# Substitutions in a minibinder against Peptidase M15-like protein

The target is Peptidase M15-like protein.

Target sequence: MITSKHFTEKEFQKCTPSCSLQDMDQGFINQLDELRKEAGIPLVLSSAYRSPAWEKSKGRSGDGDHPQKKGVDIRCNTSANRYKILKAAYKLGIRRIGIAKTYIHIGSGDNLPDDVAWMY

Starting binder sequence: GSGLSDEEYEEAMREEIEVVARDAEEYAKDQRRIGRPGISVDTDEFKDYENEELDMFFDKYPRMTEEQKKEFREIVKSRVRQ

A model of the two together, with the target as the first chain:
């Protein structure tokens, strides 16, 4: 059973697409809990597990962090919160970071480029 | 597929677009506050916002019509202009 200190089943059900905490990788959830603690602000998820089929239907490869159960998108609308999340992510050694205008993606997927930060 | 009445489905969409529009407004205000080129409805940056940020919302509500998508884009544009 996958457990989290800071994230509930309901939060995953509200993601797009809807999913479950049980769809996630425990090691990645532990990283996410540490990220919440280190950032010192609430982290509100907009996306988490996305099936390979769902990803392919959106034109993506299906091999990324989200289908590997090792990725989330965190709502983030301000420069101050973006700075806090990024600072915490780097301190914790999170190796895959995507930066959008209103969210930050973090991921730890296997067989993907490491130590990368990209813009959407 | 959700089991919601047409009225309940539309209410859910309208509650969520207010969140989406508030997110866009916050982003735009913060960008202007820190001296970055702001989001303007006529820029490539706003088009990228529409294509990347709004599509997640649209995908969540598969019964949303094209007319509703146009309305919701205008709600966001109006909020960003403020």
């Amino acid at each position: 059973m996958i457990t989290s200190k800071h994230f509930t089943e309901k939060e995953f059900q509200k993601c797009t697409p809807s999913c479950s905490l049980q769809d996630m990788d425990q090691g990645f959830i532990n990283q996410l809990d540490e990220l919440r603690k280190e950032a010192g602000i609430p982290l509100v998820l907009s996306s988490a597990y996305r099936s390979p089929a769902w990803e392919k239907s959106k034109g993506r490869s299906g091999d990324g962090d989200h289908p590997q159960k090792k990725g989330v998108d965190i709502r983030c609308n301000t420069s101050a919160n973006r700075y806090k999340i990024l600072k915490a992510a780097y301190k914790l050694g999170i190796r895959r970071i995507g930066i959008a205008k209103t969210y930050i993606h973090i991921g730890s997927g296997d067989n993907l480029p490491d130590d990368v930060a990209w813009m959407y | 597929g959700s089991g919601l009445s047409d009225e309940e489905y539309e209410e859910a969409m309208r509650e969520e677009i207010e969140v989406v529009a508030r997110d866009a407004e916050e982003y735009a205000k913060d960008q202007r506050r820190i001296g970055r080129p702001g989001i303007s409805v006529d820029t490539d940056e706003f088009k990228d916002y529409e294509n990347e940020e709004l599509d997640m919302f649209f995908d969540k509500y598969p019964r949303m019509t094209e007319e509703q998508k146009k309305e919701f884009r205008e709600i966001v544009k109006s909020r960003v202009r403020q």

All structures and changes in binding described here are computational predictions, not measurements.

## Candidate 1: K60R

K60R ranks far worse than the starting design and is dropped. Lys60, in the binder's second helix, rests against target Thr16. With arginine there, the binder has no reliable predicted placement. The positive charge is unchanged, so the broader guanidinium group may fit poorly in this design, but there are no new contacts to check that against.

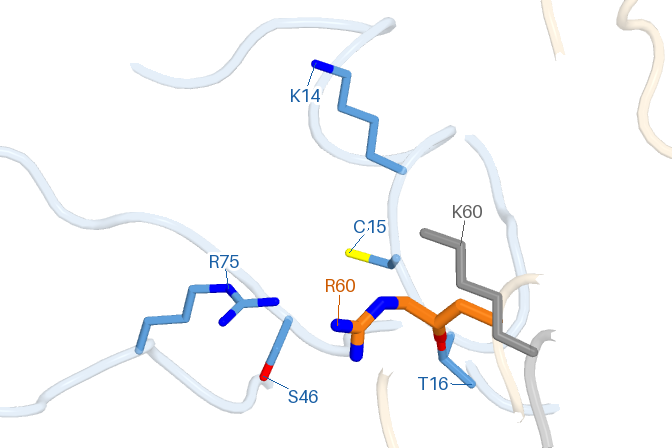
K60R beside target Lys14, Cys15 and Thr16, with the old side chain in gray, the new one in orange and target residues in blue. Only one of the repeated predictions is pictured each time, with dashes for its possible hydrogen bonds; some don't hold up in repeat predictions, and the text doesn't count them.

## Candidate 2: Y27W+D48E

Y27W+D48E ranks better than the starting design and becomes the best design so far. In the binder's first helix, Tyr27 lies against target Lys101, whereas the larger Trp27 lies against target Asn77. In the second helix, Asp48 only grazes Lys101, while Glu48, one methylene longer, settles against it.

The whole binder shifts. Its Tyr49 moves from target Lys101 to Asn77, its Ile34 meets target Ser79, and its Asp23 trades its earlier contacts with Asn77 for a backbone hydrogen bond. A longer acid plausibly suits the target lysine, but neither substitution is tested alone, so the gain belongs to the pair.

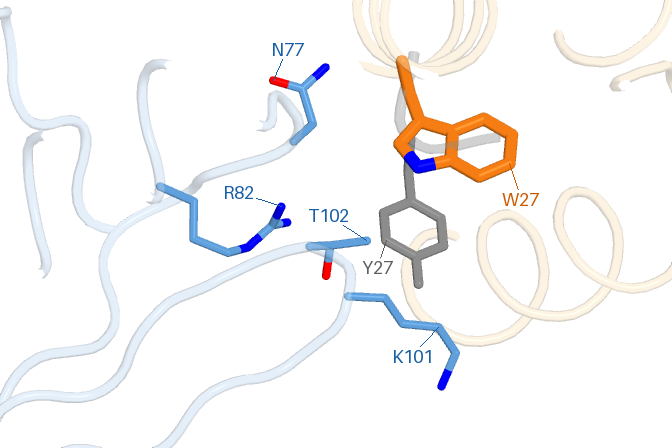
Y27W with target Asn77, Arg82, Lys101 and Thr102.

## Candidate 3: E45D

Adding E45D gives a design that ranks better again, and the substitution is carried forward. Binder Glu45, in the second helix, has no lasting contact with the target, but Asp45 forms a salt bridge with target Lys101. Binder Tyr49 also regains its contact with Lys101, and binder Glu52 comes to rest on target Tyr103. Since the charge is the same, the likely benefit is geometric: the shorter, less flexible side chain may hold its carboxylate where the lysine can reach it.

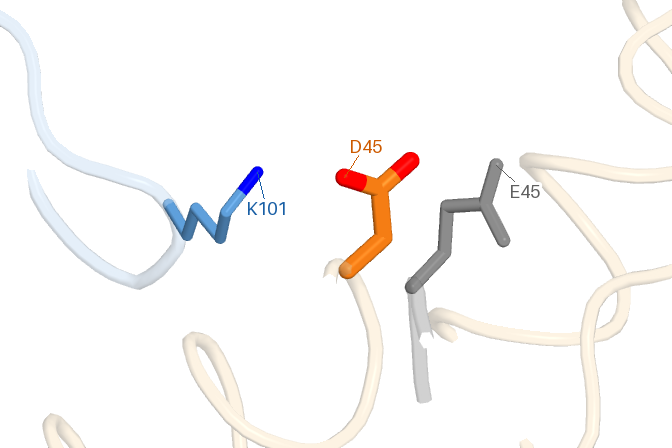
E45D and target Lys101.

## Candidate 4: D23Q+K60R

D23Q+K60R ranks far worse than the best design so far, which remains candidate 3. In the binder's first helix, neutral Gln23 keeps the backbone hydrogen bond to target Asn77 but loses the salt bridge that Asp23 makes with target Arg75. Binder Arg60, like the lysine, hydrogen-bonds to the backbone of target Lys14, and it replaces packing against Thr16 with a hydrogen bond. The salt bridge from binder Asp45 to target Lys101 also disappears. The lost charge pairs may outweigh the new bond.

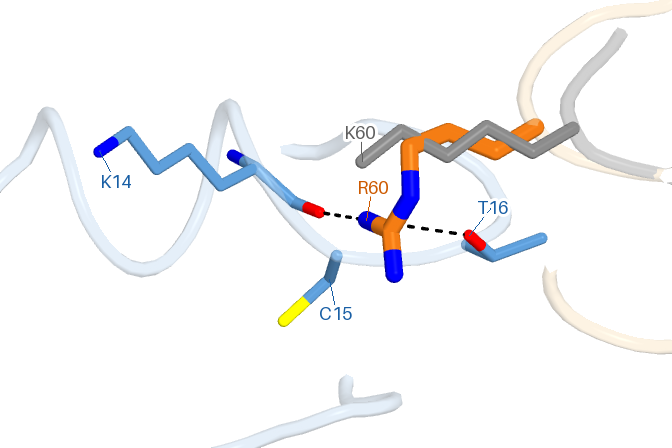
K60R with target Lys14, Cys15 and Thr16.

## Candidate 5: K60R

On its own, K60R ranks worse than candidate 3 and is not kept. Binder Arg60 again holds the backbone of target Lys14 and hydrogen-bonds to Thr16 instead of leaning on it. The local exchange looks reasonable, but on the other helix binder Glu26 loses its hydrogen bond to target Asn77. Accommodating arginine may therefore carry a cost elsewhere in the interface.

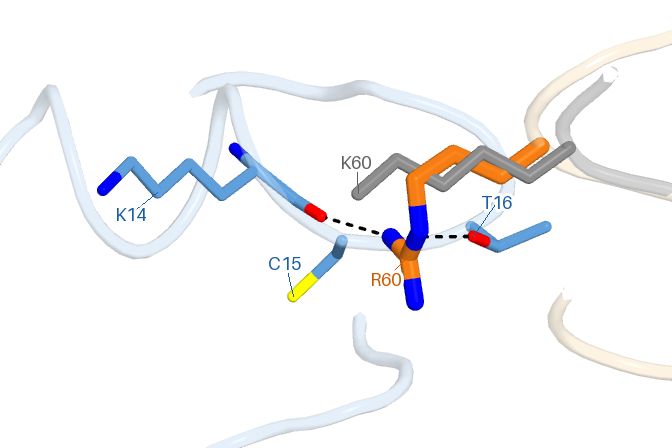
K60R next to the target stretch from Lys14 to Thr16.

## Candidate 6: D30Y+Y49R+M56Q

With D30Y+Y49R+M56Q, the design ranks far worse, and candidate 3 stands. Binder Asp30, in the first helix, touches target Thr78 and hydrogen-bonds to both the backbone and side chain of Ser79. In the second helix, binder Tyr49 lies across target Asn77, Lys101 and Thr102, and binder Met56 meets target Tyr103.

The variant cannot be placed with confidence. A bulky ring replaces a compact hydrogen-bond acceptor, a positive charge arrives near Lys101, and a polar amide replaces a hydrophobic contact. Any of these could be responsible.

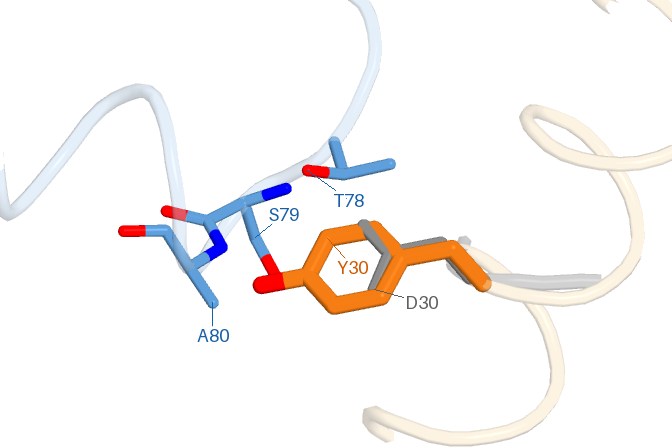
D30Y, laid onto the earlier design's pose, with target Thr78, Ser79 and Ala80.

## Candidate 7: D23Q+T43S

D23Q+T43S ranks worse than the best design so far and is set aside. Binder Gln23 again retains the backbone hydrogen bond to target Asn77 while giving up the salt bridge to Arg75. Binder position 43 lies in a loop and has no persistent target contact as threonine or serine. The missing charge pair is the more visible explanation, though an effect of the loop substitution cannot be excluded.

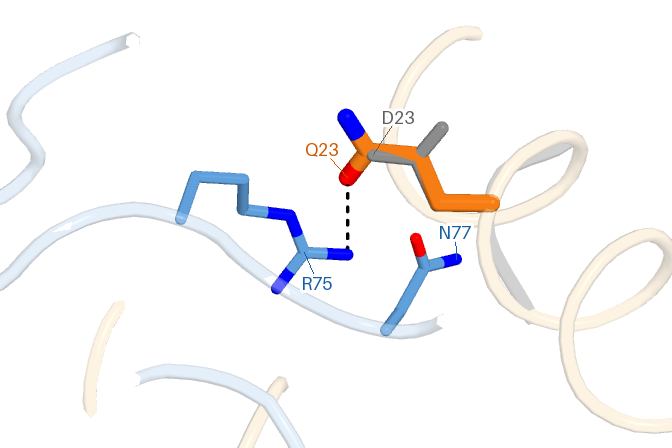
D23Q with target Arg75 and Asn77.

## Candidate 8: E26I

E26I ranks far worse, leaving candidate 3 in place. From the first helix, binder Glu26 hydrogen-bonds to target Asn77 and sits against Thr78. The isoleucine variant yields no dependable model of the complex. Its branched hydrocarbon side chain cannot make that hydrogen bond, which suggests that this polar target loop prefers a polar partner.

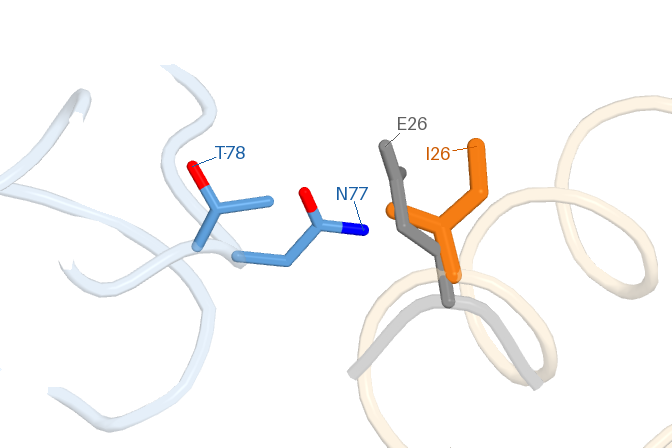
E26I with target Asn77 and Thr78.

## Candidate 9: D30E

The D30E candidate ranks far worse and is discarded. Binder Asp30 fits against target Thr78 and bonds to the backbone and hydroxyl of Ser79, while with Glu30 the binder's position becomes uncertain. Charge alone is evidently not enough here. The extra methylene probably carries the carboxylate past its partners, a reading also consistent with the larger tyrosine in candidate 6.

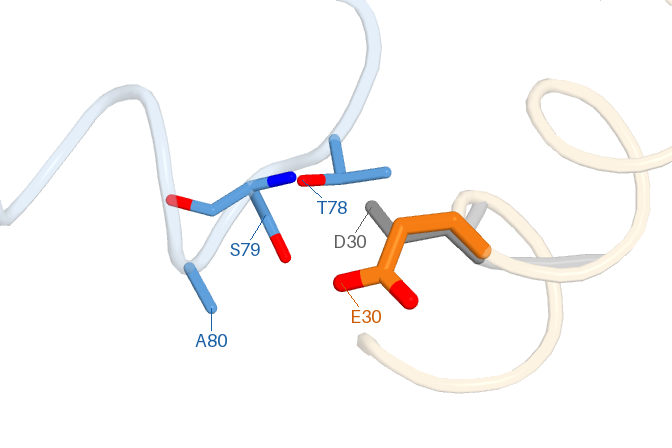
D30E, superimposed on the earlier design's pose, near target Thr78, Ser79 and Ala80.

## Candidate 10: D23Q+G38D+K60R

D23Q+G38D+K60R ranks far worse than candidate 3 and is not carried forward. It removes the binder's acidic partner for target Arg75 and alters the side chain facing target Lys14 and Thr16, and no trustworthy arrangement of the complex emerges. Binder Gly38 sits in a loop without a stable target contact, where aspartate could restrict the backbone. The other two substitutions already rank far worse together, so this says little about G38D beyond its failure to rescue them.

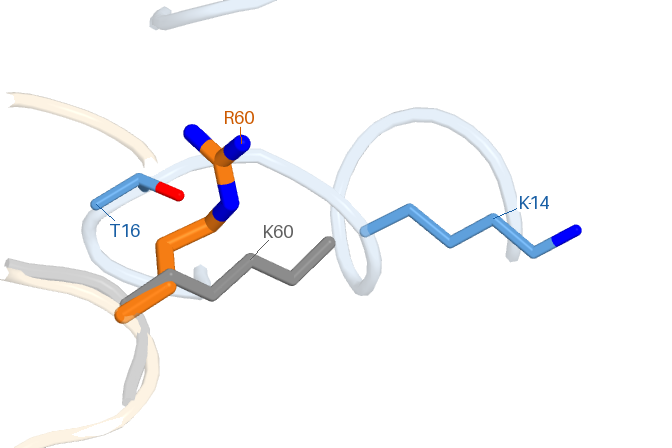
K60R, placed on the earlier design's pose, with target Lys14 and Thr16.

## Candidate 11: I39L

I39L ranks far worse, so the best design so far is unchanged. Neither isoleucine nor leucine at this binder loop position engages the target steadily, yet binder Glu26 loses its hydrogen bond to target Asn77. Moving the side chain's branch point might disturb the binder's own packing. The contacts alone do not explain so large a drop.

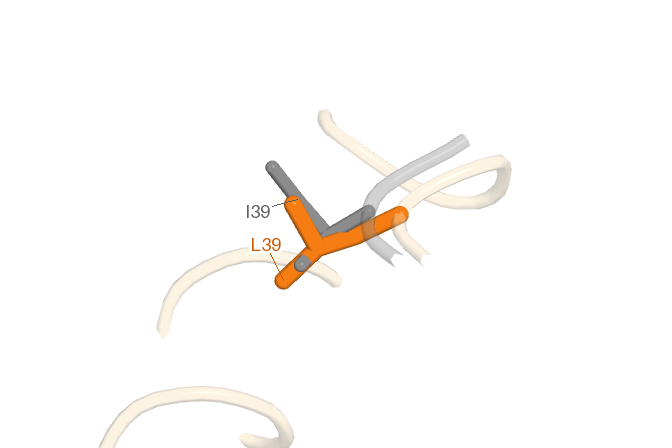
I39L in the binder, with no target residue close enough to be drawn.

## Candidate 12: W27S+E52S

The pair W27S+E52S ranks far worse than candidate 3 and is rejected. Binder Trp27 covers target Asn77. Binder Glu52, in the second helix, lies along target Lys101, Thr102 and Tyr103, hydrogen-bonding to the backbone of the first two and to the Thr102 side chain. With both residues cut back to serine, the prediction finds no convincing fit. Serine is probably too short to replace these contacts, although the two effects cannot be separated.

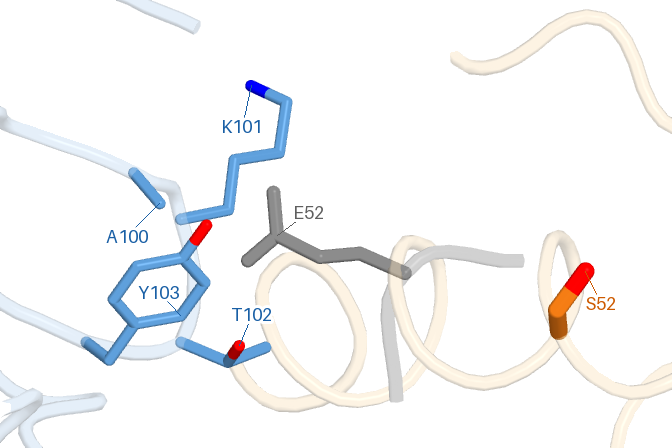
E52S, laid onto the earlier design's pose, with target Ala100, Lys101, Thr102 and Tyr103.

## Candidate 13: D23L+E48D+K60R

D23L+E48D+K60R also ranks far worse, and candidate 3 remains the best design so far. The binder's placement is unreliable, so only the old contacts offer clues. Binder Leu23 cannot pair with the charge of target Arg75, and binder Asp48 may lack the reach that gives Glu48 its packing and salt bridge with target Lys101. K60R, already unfavorable alone in this background, may add to the loss.

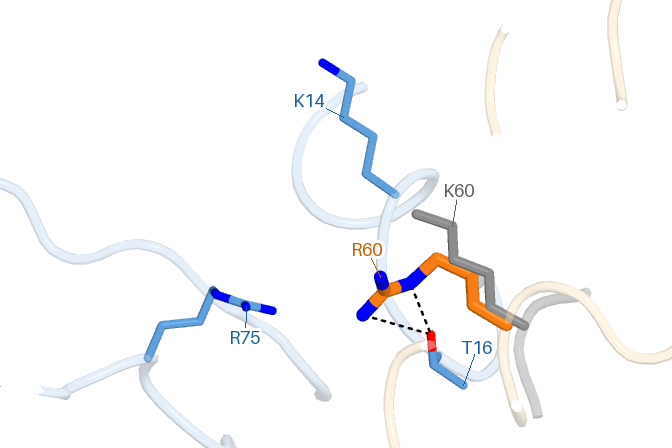
K60R with target Lys14, Thr16 and Arg75.

## Candidate 14: D23Q+F58E+K60R

D23Q+F58E+K60R ranks far better than candidate 3 and becomes the best design so far. Binder Gln23 now hydrogen-bonds to target Arg75 in place of the old salt bridge and keeps its backbone bond to Asn77. Binder Arg60 retains the contacts with the target's Lys14 backbone and Thr16 while adding a hydrogen bond to Thr16. Binder Asp59 gains contact with target Trp54.

Only F58E separates this design from candidate 4, so it accounts for the reversal in this combination. Yet binder position 58, in the second helix, has no sustained target contact as either phenylalanine or glutamate. The acid might change how the helix sits, or restore the negative charge lost with Asp23 opposite a site rich in basic residues. Both are inferences, and F58E is never tested alone.

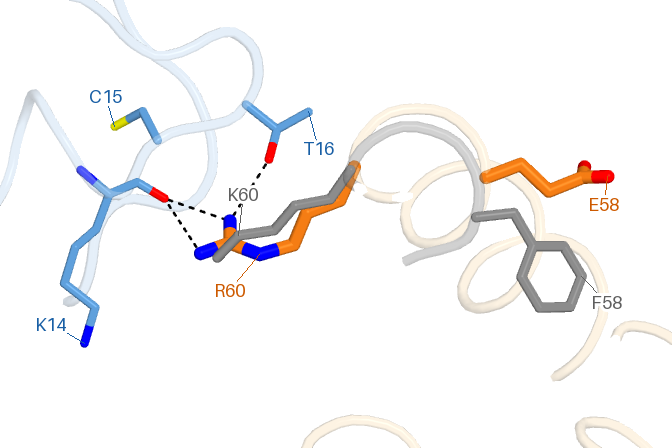
K60R and F58E with target Lys14, Cys15 and Thr16.

## Candidate 15: Q23Y+Y49L+E52F

Against candidate 14, Q23Y+Y49L+E52F ranks far worse and is dropped. Binder Tyr23 leans on target Arg75 and Asn77 and keeps the backbone bond, but loses the hydrogen bond to Arg75. Binder Leu49 still touches target Lys101 and Thr102 but no longer reaches Asn77. Binder Phe52 contacts only target Tyr103, giving up all the hydrogen bonds that Glu52 makes to Lys101 and Thr102.

Elsewhere, binder Trp27 moves from Asn77 to Lys101, and that target lysine loses its salt bridge with Asp45 and its packing with Glu48. Added contacts from binder Glu53 to target Thr102 and binder Asp59 to target Lys58 do not compensate. Hydrophobic packing appears a poor replacement for this polar network.

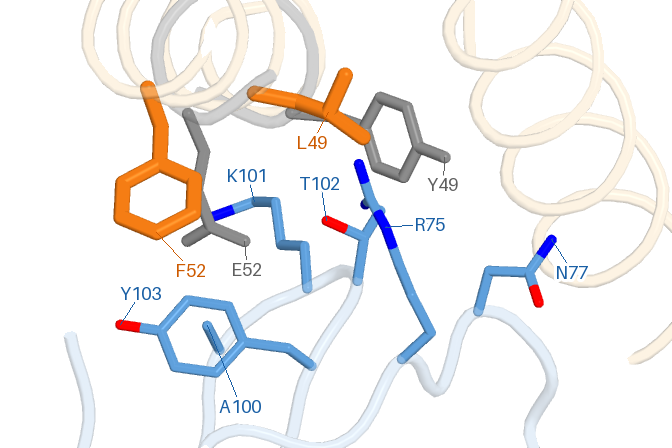
E52F and Y49L with target Arg75, Asn77 and Ala100 through Tyr103.

## Candidate 16: W27Q+E52S

W27Q+E52S ranks far worse than the best design so far and is not adopted. Binder Trp27 against target Asn77 and binder Glu52 along target Ala100 through Tyr103 are both replaced, and no reliable complex is predicted. Glutamine at position 27 is longer than the serine of candidate 12, with a similar result. The shared E52S is a plausible cause, but both candidates also lose the tryptophan ring.

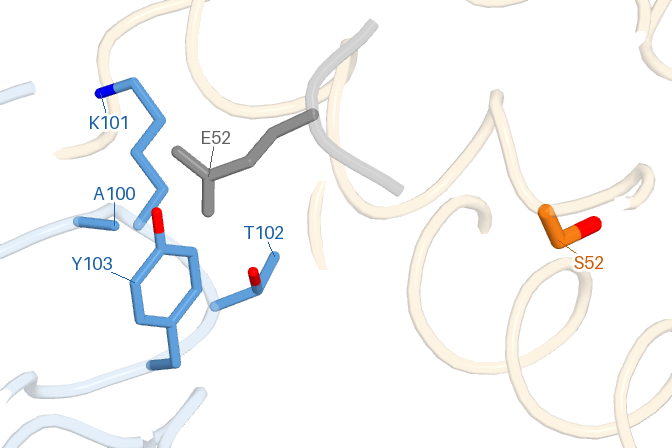
E52S, overlaid on the earlier design's pose, beside target Ala100 through Tyr103.

## The final design

Candidate 14 is the best overall and ranks far better than the starting design. It carries D23Q+Y27W+E45D+D48E+F58E+K60R, and its interface is predicted with confidence.

Final binder sequence: GSGLSDEEYEEAMREEIEVVARQAEEWAKDQRRIGRPGISVDTDDFKEYENEELDMFEDRYPRMTEEQKKEFREIVKSRVRQ

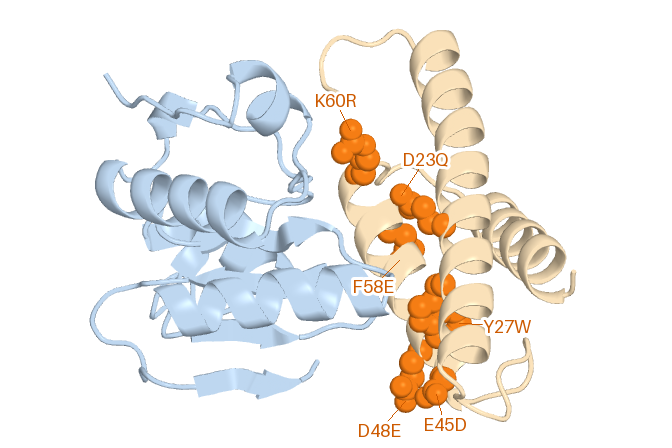
The whole final complex, with the target in pale blue, the binder in pale orange and side chains that differ from the start as orange spheres.

## What this target wants from a binder

The predictions favor a largely polar, acidic face with closely matched side-chain lengths. The binder's first helix follows the target from Arg75 to Ser79. It does best with a hydrogen-bonding Glu26, a large aromatic Trp27 and a short acidic Asp30, with Arg33 and Ile34 also meeting target Ser79. Binder position 23 favors a polar partner for target Arg75: aspartate, or glutamine when accompanied by F58E and K60R.

On the second helix, the predictions favor Asp45 and Glu48 as charge partners for target Lys101, Tyr49 as a ring spanning target Asn77, Lys101 and Thr102, and Glu52 as an acceptor for the target backbone at Lys101 and Thr102. Farther along, binder Glu53 pairs with target Arg75, binder Met56 rests on target Thr102 and Tyr103, and binder Asp59 meets target Trp54 and Lys58, though none of these three is varied alone. A long basic residue at binder position 60 reaches target Lys14 and Thr16.

The predictions disfavor lengthening binder Asp30, placing isoleucine at position 26, shrinking Trp27 and Glu52 together, and trading the polar network for hydrophobic bulk. They also favor keeping binder Ile39, despite its lack of a steady target contact. D23Q and K60R rank better only together with F58E, so those three substitutions are best treated as a set.